The target is the YmaF-like protein from Fonticella tunisiensis.

Target sequence: MICGHTHYYEGITSCEHGHVHGFAGFTSYAPDTPGHVHYIRGVTTYNNGHVHEYCFYTCPAVPLPGGGHTHLIKGKTAYAAGHIHRMKVYSSDEIM

Starting antibody Fv, numbered sequentially along each chain: VH: EVQLQESGPGLAKPSQTLSLTCSVTGSSVTDETWNWIRKFPGNKLEYMGYINPIGTTIYNPSLKSQISITRDTSKNHYYLQLNSVTTEDTATYYCARRELQKYYFDVWGTGTTVTVSS VL: DIVLTQSPASLPVSLGQRATISCRASKSSNDDDRYVVHWYQQKPGQPPKPLIYLNSKLASGVPARFSGSGSGTDFTLNIHPVEEEDAATYYCQHFSKSMRTFGGGTKLEIK

This is the structural model for those sequences.
Amino acid sequence: MICGHTHYYEGITSCEHGHVHGFAGFTSYAPDTPGHVHYIRGVTTYNNGHVHEYCFYTCPAVPLPGGGHTHLIKGKTAYAAGHIHRMKVYSSDEIM
Amino acid sequence: EVQLQESGPGLAKPSQTLSLTCSVTGSSVTDETWNWIRKFPGNKLEYMGYINPIGTTIYNPSLKSQISITRDTSKNHYYLQLNSVTTEDTATYYCARRELQKYYFDVWGTGTTVTVSS
Amino acid sequence: DIVLTQSPASLPVSLGQRATISCRASKSSNDDDRYVVHWYQQKPGQPPKPLIYLNSKLASGVPARFSGSGSGTDFTLNIHPVEEEDAATYYCQHFSKSMRTFGGGTKLEIK
């Protein structure tokens, strides 16, 4: 039985209002069908007196040289403390 | 081809600040995530922290009060500074690059040994 | 913080046999139950070399006699058949949302 796969991701947000936040987590599970996506959901690290929540879909799978695939993770955090941050990283290879 | 080489003092005294340099060739210090790892006597490894392409750092919480990682883009170096060292900081120090999608450390320096003793 | 416990600390093995190295992650109060490990080999006088990444994938140039498995908090590196050049210290390494931790190492010795 195929249960799908997930990806690890980590990064640092764009610099907004003089600061950044860290983020990391695992995507949702999804089957490895052509053009599939995952969603991510989490909370950034605490910095400058606050955190940001985030929830959005990855870009579609991108094949890697030598096999496997990655996803571009590009999106915005939720508003907190009057602003948002942008997130942009590539995920790990698939994790079964 | 990316190559890394550590350099440091070899010997330090307790309470001093330890400063190490990683010289990078074949890539820019602004293009990758650059890490510090150390190996203690007895062969235990400890992850210390990184500096990313925009100059932002992440540190092992156990070291956060002592550690600083910086870079010099004109020399293409990055640095480790460890304040208030003790004999427990005696180790071989490595710089390493994290591979982008596989998240393992693919390129390492040869290591530099620092002994902290009175 | 997450602690990785490797066992055994020392592993004498005859040529051609199977070596099995275990890595167990301590479960913290974190809600992330998905642990991912890499495995490294280190020979004296050399830096560590990646072997297995993301639990079970072979790093570039690593022979197929190395394999990794496991999920949750329990992970295993297998070497079969063991060859002379496999005498080394082996480390598991995990990463969590904010940090990376190495296991204590396993020294594989050829009998």

All structures and binding outcomes here are computed predictions, not experimental measurements.

## Variant 1: light Y53P

The framework change light Y53P has a negative predicted effect. Tyr53 lies against target Asp93 and hydrogen-bonds to it, whereas proline makes no lasting contact. The backbone bond from heavy Gln101 to that aspartate also disappears, suggesting a wider loosening of this target loop. The starting design stays.

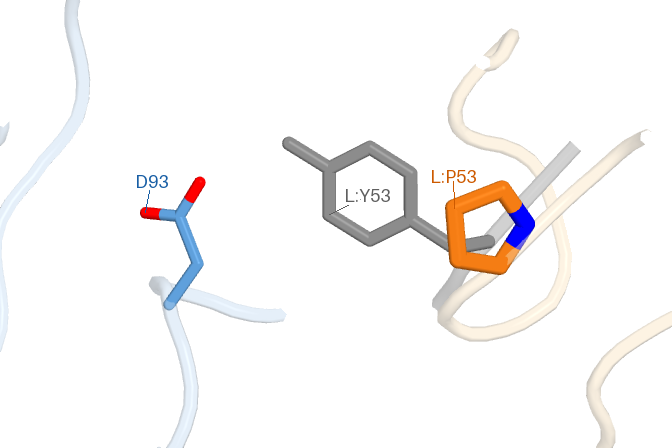
Light Y53P beside target Asp93, with the old side chain gray, the new one orange and target residues blue. Here and below, any dashes link polar atoms that lie close in one sampled model; the text counts only contacts that most of the models share.

## Variant 2: light V36L

With light V36L in CDR-L1, the antibody is predicted to bind more tightly. Valine reaches only target Phe26, while leucine also meets Tyr8 and Ile95. The longer hydrocarbon side chain probably fills this hydrophobic patch better, and the change is kept.

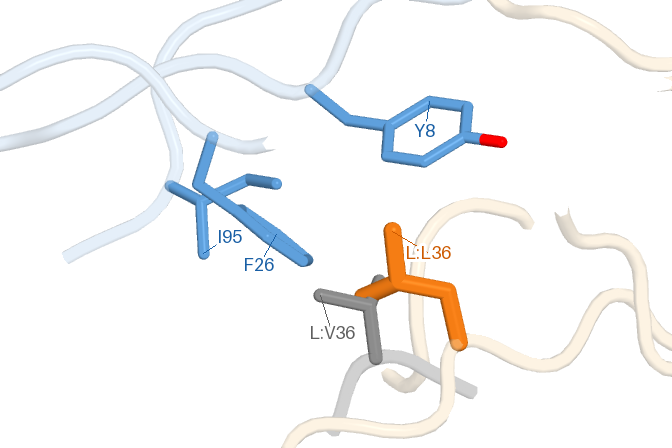
Light V36L with target Tyr8, Phe26 and Ile95.

## Variant 3: heavy K102R

Heavy K102R, in CDR-H3, leaves predicted binding about the same. Lysine grazes target Asp93; arginine rests against target Leu64 and hydrogen-bonds to the Pro65 backbone. Elsewhere, heavy Thr56 loses target Val20. The new contacts bring no clear net benefit, so lysine stays.

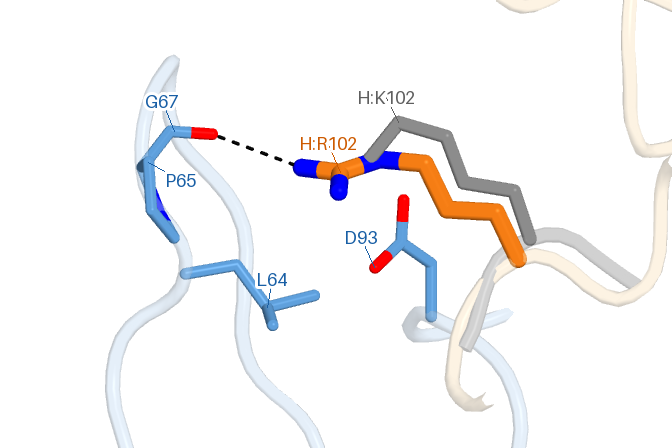
Heavy K102R with target Leu64, Pro65, Gly67 and Asp93.

## Variant 4: light L36S

Light L36S is inferior by the score to the best design so far. The small, polar serine keeps target Phe26 but gives up Tyr8 and Ile95. As with valine, the comparison suggests that this CDR-L1 site needs hydrophobic reach, and leucine remains.

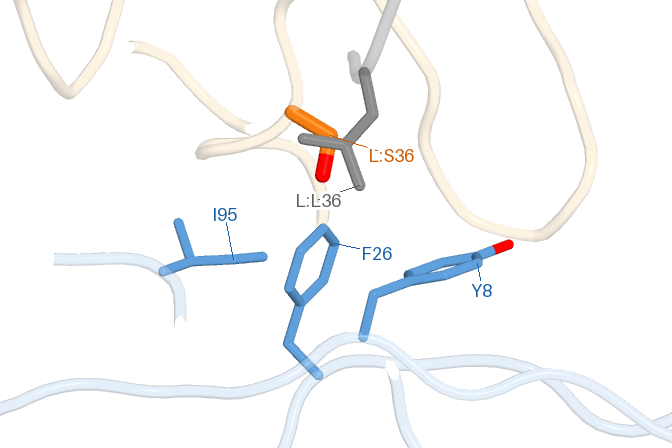
Light L36S with target Tyr8, Phe26 and Ile95.

## Variant 5: light K97Q

The predicted effect of light K97Q, in CDR-L3, is negative, and it is dropped. Glutamine preserves the contact with target Ala24 and the backbone hydrogen bond to Tyr8, but loses the one to Glu10. That loss may matter when nothing replaces it.

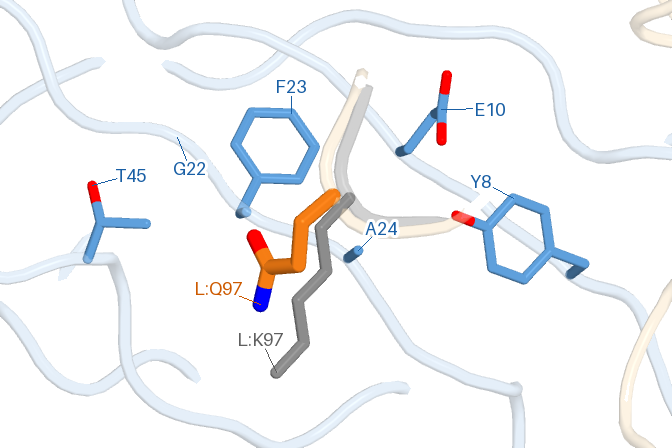
Light K97Q with target Tyr8, Glu10, Gly22, Phe23, Ala24 and Thr45.

## Variant 6: heavy Y50D

A variant carrying heavy Y50D in CDR-H2 is predicted to bind more weakly and is set aside. Tyrosine only brushes target Ile12, and aspartate has no stable partner; heavy Thr56 also loses target Val20. Beyond these modest losses, a negative charge in the vicinity of target Glu10 may be unfavorable.

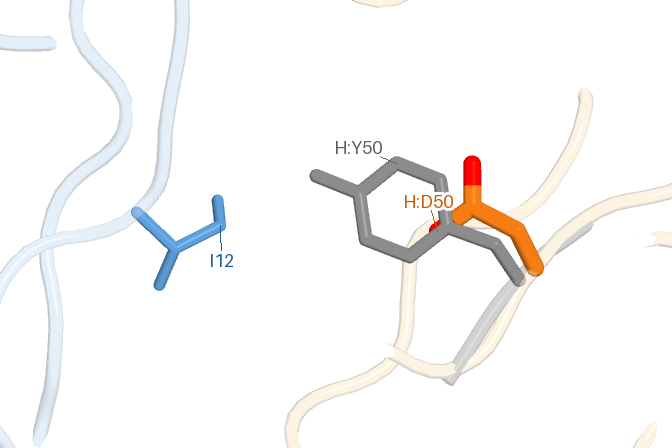
Heavy Y50D with target Ile12.

## Variant 7: heavy Y50K

At the same position, heavy Y50K is about level by the score. Lysine trades the faint contact with target Ile12 for a faint one with Glu10. The ring thus seems dispensable, which supports charge as aspartate's difficulty. Tyrosine is retained.

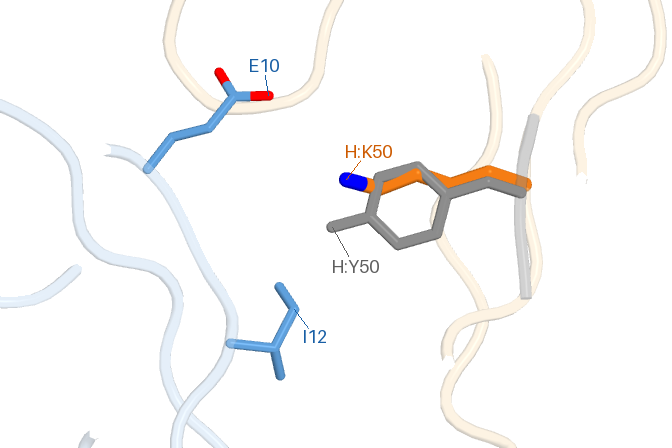
Heavy Y50K with target Glu10 and Ile12.

## Variant 8: heavy Y103F, light Y53L and L54F

Together, heavy Y103F in CDR-H3, light Y53L in the framework and light L54F in CDR-L2 have a negative predicted effect. Heavy Phe103 keeps the ring's contacts but lacks the hydroxyl that bonded to the target Tyr90 backbone. Light Phe54 gains target Tyr8 and Ile95 while leaving Asp93.

Light Leu53 also releases target Asp93, and heavy Gln101 loses its backbone bond there. The resemblance to light Y53P points toward position 53, although no change is isolated. None is kept.

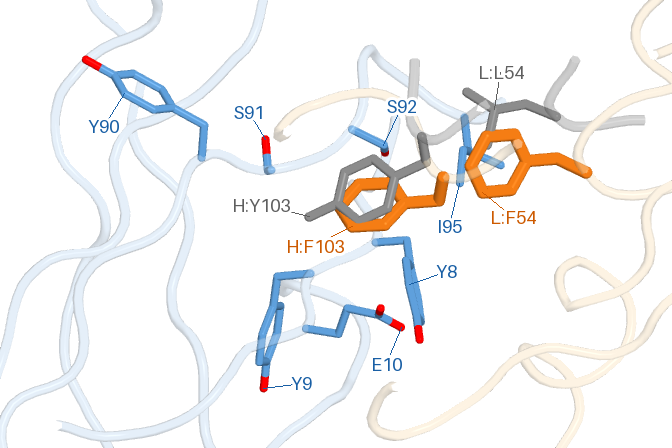
Heavy Y103F and light L54F with target residues including Tyr8, Glu10, Tyr90, Ser92 and Ile95.

## Variant 9: light R34F

With light R34F in CDR-L1, the design is predicted to bind much more weakly, so arginine stays. Phenylalanine keeps target Phe26 and adds Ile95, but cannot make arginine's hydrogen bond to Tyr29. Light Lys97 also loses its backbone bond to target Glu10. These polar losses may contribute, but the contacts do not explain so large a drop.

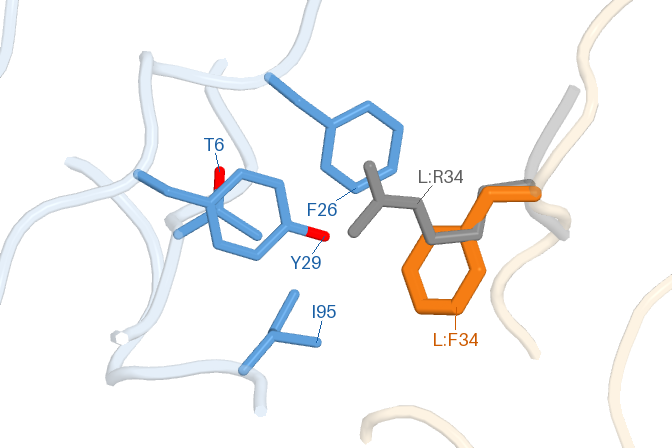
Light R34F with target Thr6, Phe26, Tyr29 and Ile95.

## Variant 10: heavy Q101H

Heavy Q101H, in CDR-H3, is superior by the score and joins light V36L in the best design so far. Histidine retains glutamine's contacts with target Leu64 and Thr70 and its main-chain bond with Asp93. It adds contact with Tyr90 and a hydrogen bond to Thr70. Imidazole probably suits this mixed site because it combines a flat packing face with polar nitrogens.

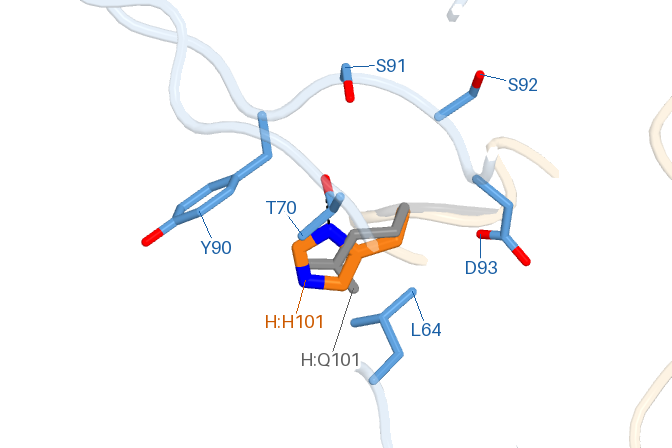
Heavy Q101H with target Leu64, Thr70 and Tyr90 through Asp93.

## Variant 11: heavy N52A, T56V and Y103R

Combining heavy N52A and T56V in CDR-H2 with heavy Y103R in CDR-H3 gives weaker predicted binding, and the set is discarded. Ala52 skims target Ile12 as asparagine did, and Val56 adds target Val20. Arg103 keeps target Ser92 and the bond to the Tyr90 backbone, but no longer lies against Tyr8, Glu10 or Ser91. Losing the aromatic ring is a plausible cause, though it is not tested alone.

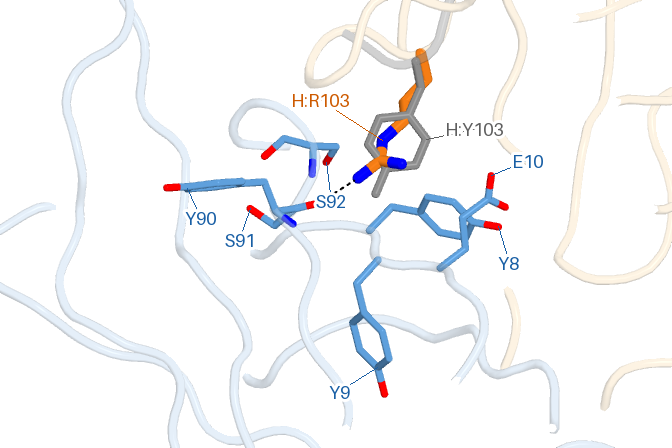
Heavy Y103R with target Tyr8 through Glu10 and Tyr90 through Ser92.

## Variant 12: heavy I54E and Y103F, light K97L

For heavy I54E in CDR-H2, heavy Y103F in CDR-H3 and light K97L in CDR-L3, the joint predicted effect is positive. All three are carried forward. Heavy position 54 has no persistent contact before or after. Heavy Phe103 holds target Tyr8, Glu10 and Ser92, giving up Ser91 and the Tyr90 bond. Light Leu97 exchanges target Ala24 and the backbone bonds to Tyr8 and Glu10 for contact with Gly22 and Phe23.

Elsewhere, heavy His101 gains a bond to the target Ser91 backbone. Light Asp32 and Tyr35 settle against target Phe26, while light Arg34 leaves Phe26 and Tyr29, and light Leu36 leaves target Ile95. The new packing may outweigh these losses, but no single change can take the credit.

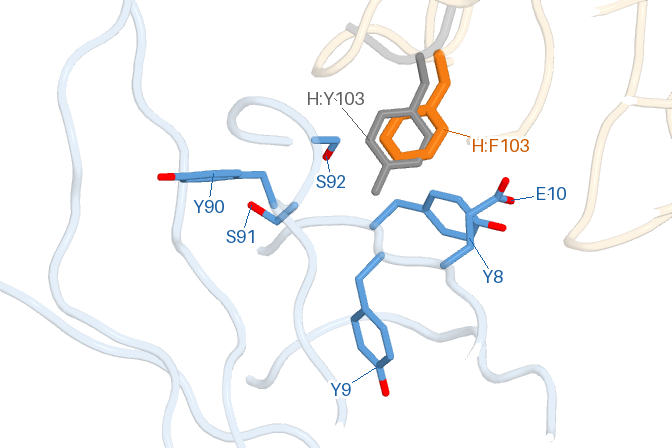
Heavy Y103F with target Tyr8 through Glu10 and Tyr90 through Ser92.

## Variant 13: heavy H101D

The CDR-H3 change heavy H101D is inferior by the score, and histidine remains. Aspartate keeps target Leu64 and the main-chain bond with Asp93 and adds Ser92, but loses Thr70, Tyr90 and Ser91. Its carboxylate also sits near that of target Asp93, so repulsion probably compounds the loss of the ring.

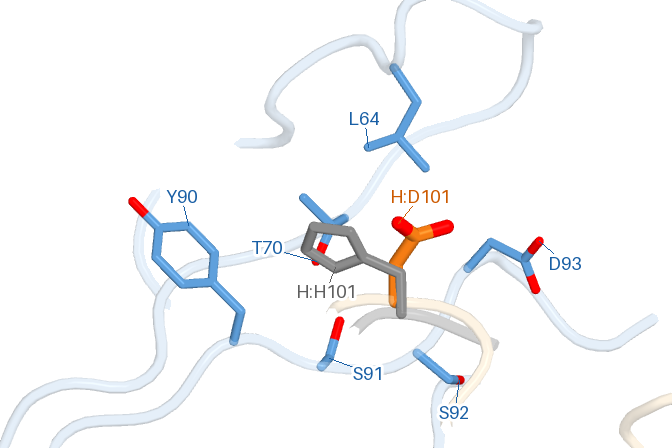
Heavy H101D with target Leu64, Thr70 and Tyr90 through Asp93.

## Variant 14: heavy F103V, light D32G and Y35S

Heavy F103V in CDR-H3, with light D32G and Y35S in CDR-L1, has a strongly negative predicted effect and is rejected. Heavy Val103 reaches only target Tyr8. Both light positions lose target Phe26, and Ser35 also lacks tyrosine's contact with target Ile95 and its bond to the Met96 backbone. The antibody shifts on the target, and light Tyr53 parts from target Asp93. Shrinking several side chains at once probably removes too much support, though their separate shares are unknown.

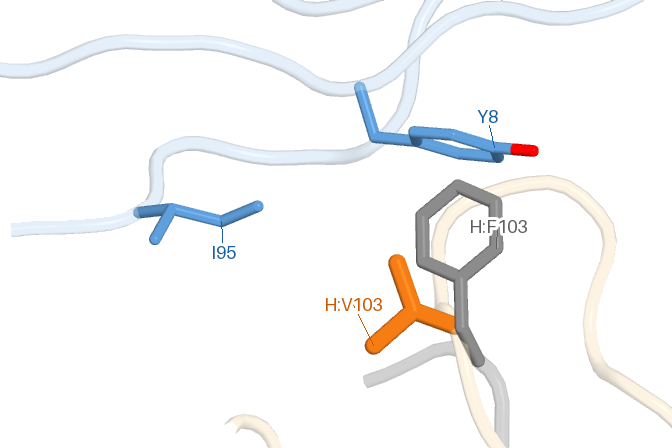
Heavy F103V with target Tyr8 and Ile95, the previous binder superposed on the new pose.

## Variant 15: heavy Y104D, light D32N and R100S

Heavy Y104D in CDR-H3, light D32N in CDR-L1 and light R100S in CDR-L3 together leave predicted binding essentially unchanged. Neither residue at heavy 104 engages the target steadily, and light Asn32 still meets target Phe26. Light Ser100 forfeits the salt bridge to target Glu10, so that bridge either contributes little or is offset by the other changes. The set is not adopted.

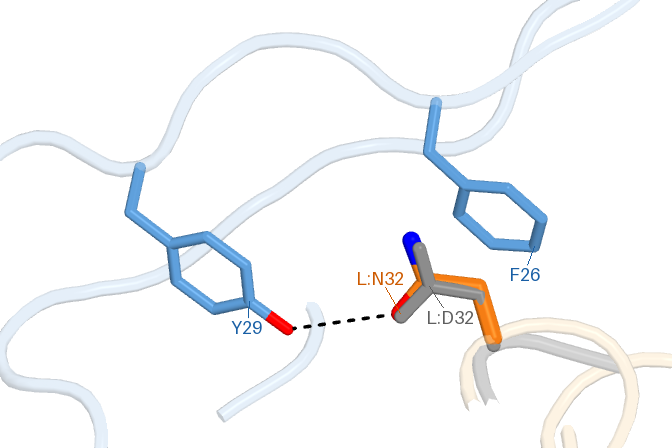
Light D32N with target Phe26 and Tyr29.

## Variant 16: light D32V

The predicted effect of light D32V in CDR-L1 is neutral. Valine lies against target Phe26 just as aspartate and asparagine do, suggesting that this contact depends little on charge or polarity. Aspartate stays.

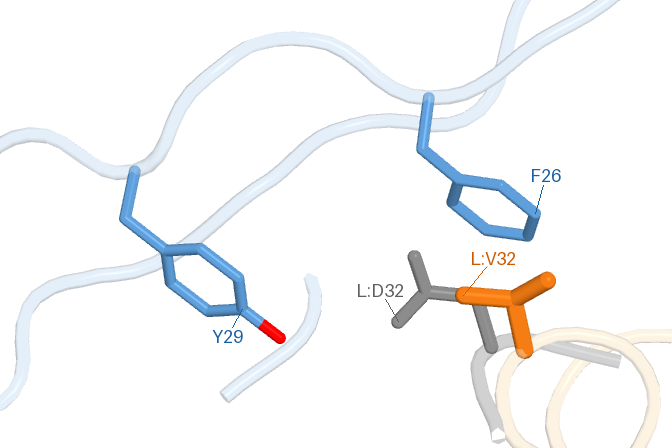
Light D32V with target Phe26 and Tyr29.

## What the predictions favor

The best design overall is variant 12, predicted to bind much more tightly than the start, with a confidently modelled interface. It carries heavy I54E, Q101H and Y103F, and light V36L and K97L.

Final sequence: VH: EVQLQESGPGLAKPSQTLSLTCSVTGSSVTDETWNWIRKFPGNKLEYMGYINPEGTTIYNPSLKSQISITRDTSKNHYYLQLNSVTTEDTATYYCARRELHKFYFDVWGTGTTVTVSS VL: DIVLTQSPASLPVSLGQRATISCRASKSSNDDDRYLVHWYQQKPGQPPKPLIYLNSKLASGVPARFSGSGSGTDFTLNIHPVEEEDAATYYCQHFSLSMRTFGGGTKLEIK

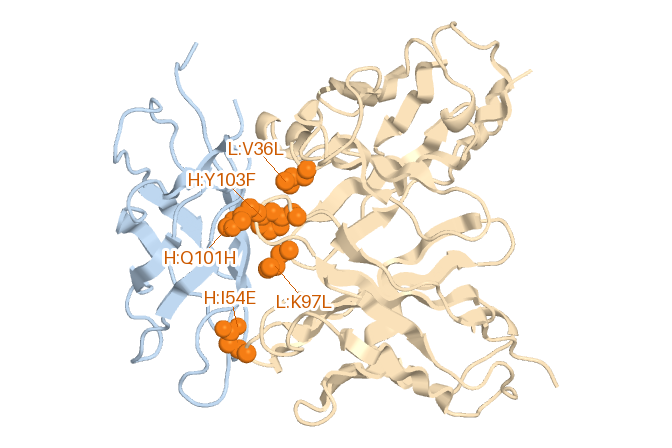
The final complex, with the target pale blue, the binder pale orange and side chains that differ from the start as orange spheres.

The predictions most clearly favor leucine at light 36, spanning target Tyr8 and Phe26, and histidine at heavy 101, combining packing and hydrogen bonding around target Leu64, Thr70 and Tyr90. They also favor keeping light Tyr53 against target Asp93, and arginine over phenylalanine at light 34. Combined changes suggest, less firmly, an aromatic ring at heavy 103 across target Tyr8, Glu10 and Ser92, tyrosine at light 35 beside target Phe26, and leucine at light 97 against target Gly22 and Phe23.

Heavy Arg98 pairs with target Glu10 and heavy Ile58 meets target Ile12, but neither is varied, while light 32 accepts quite different side chains. The predictions disfavor aspartate at heavy 50 or 101, near the target's own acidic residues, as well as glutamine at light 97 and small side chains where the binder covers target Tyr8 and Phe26.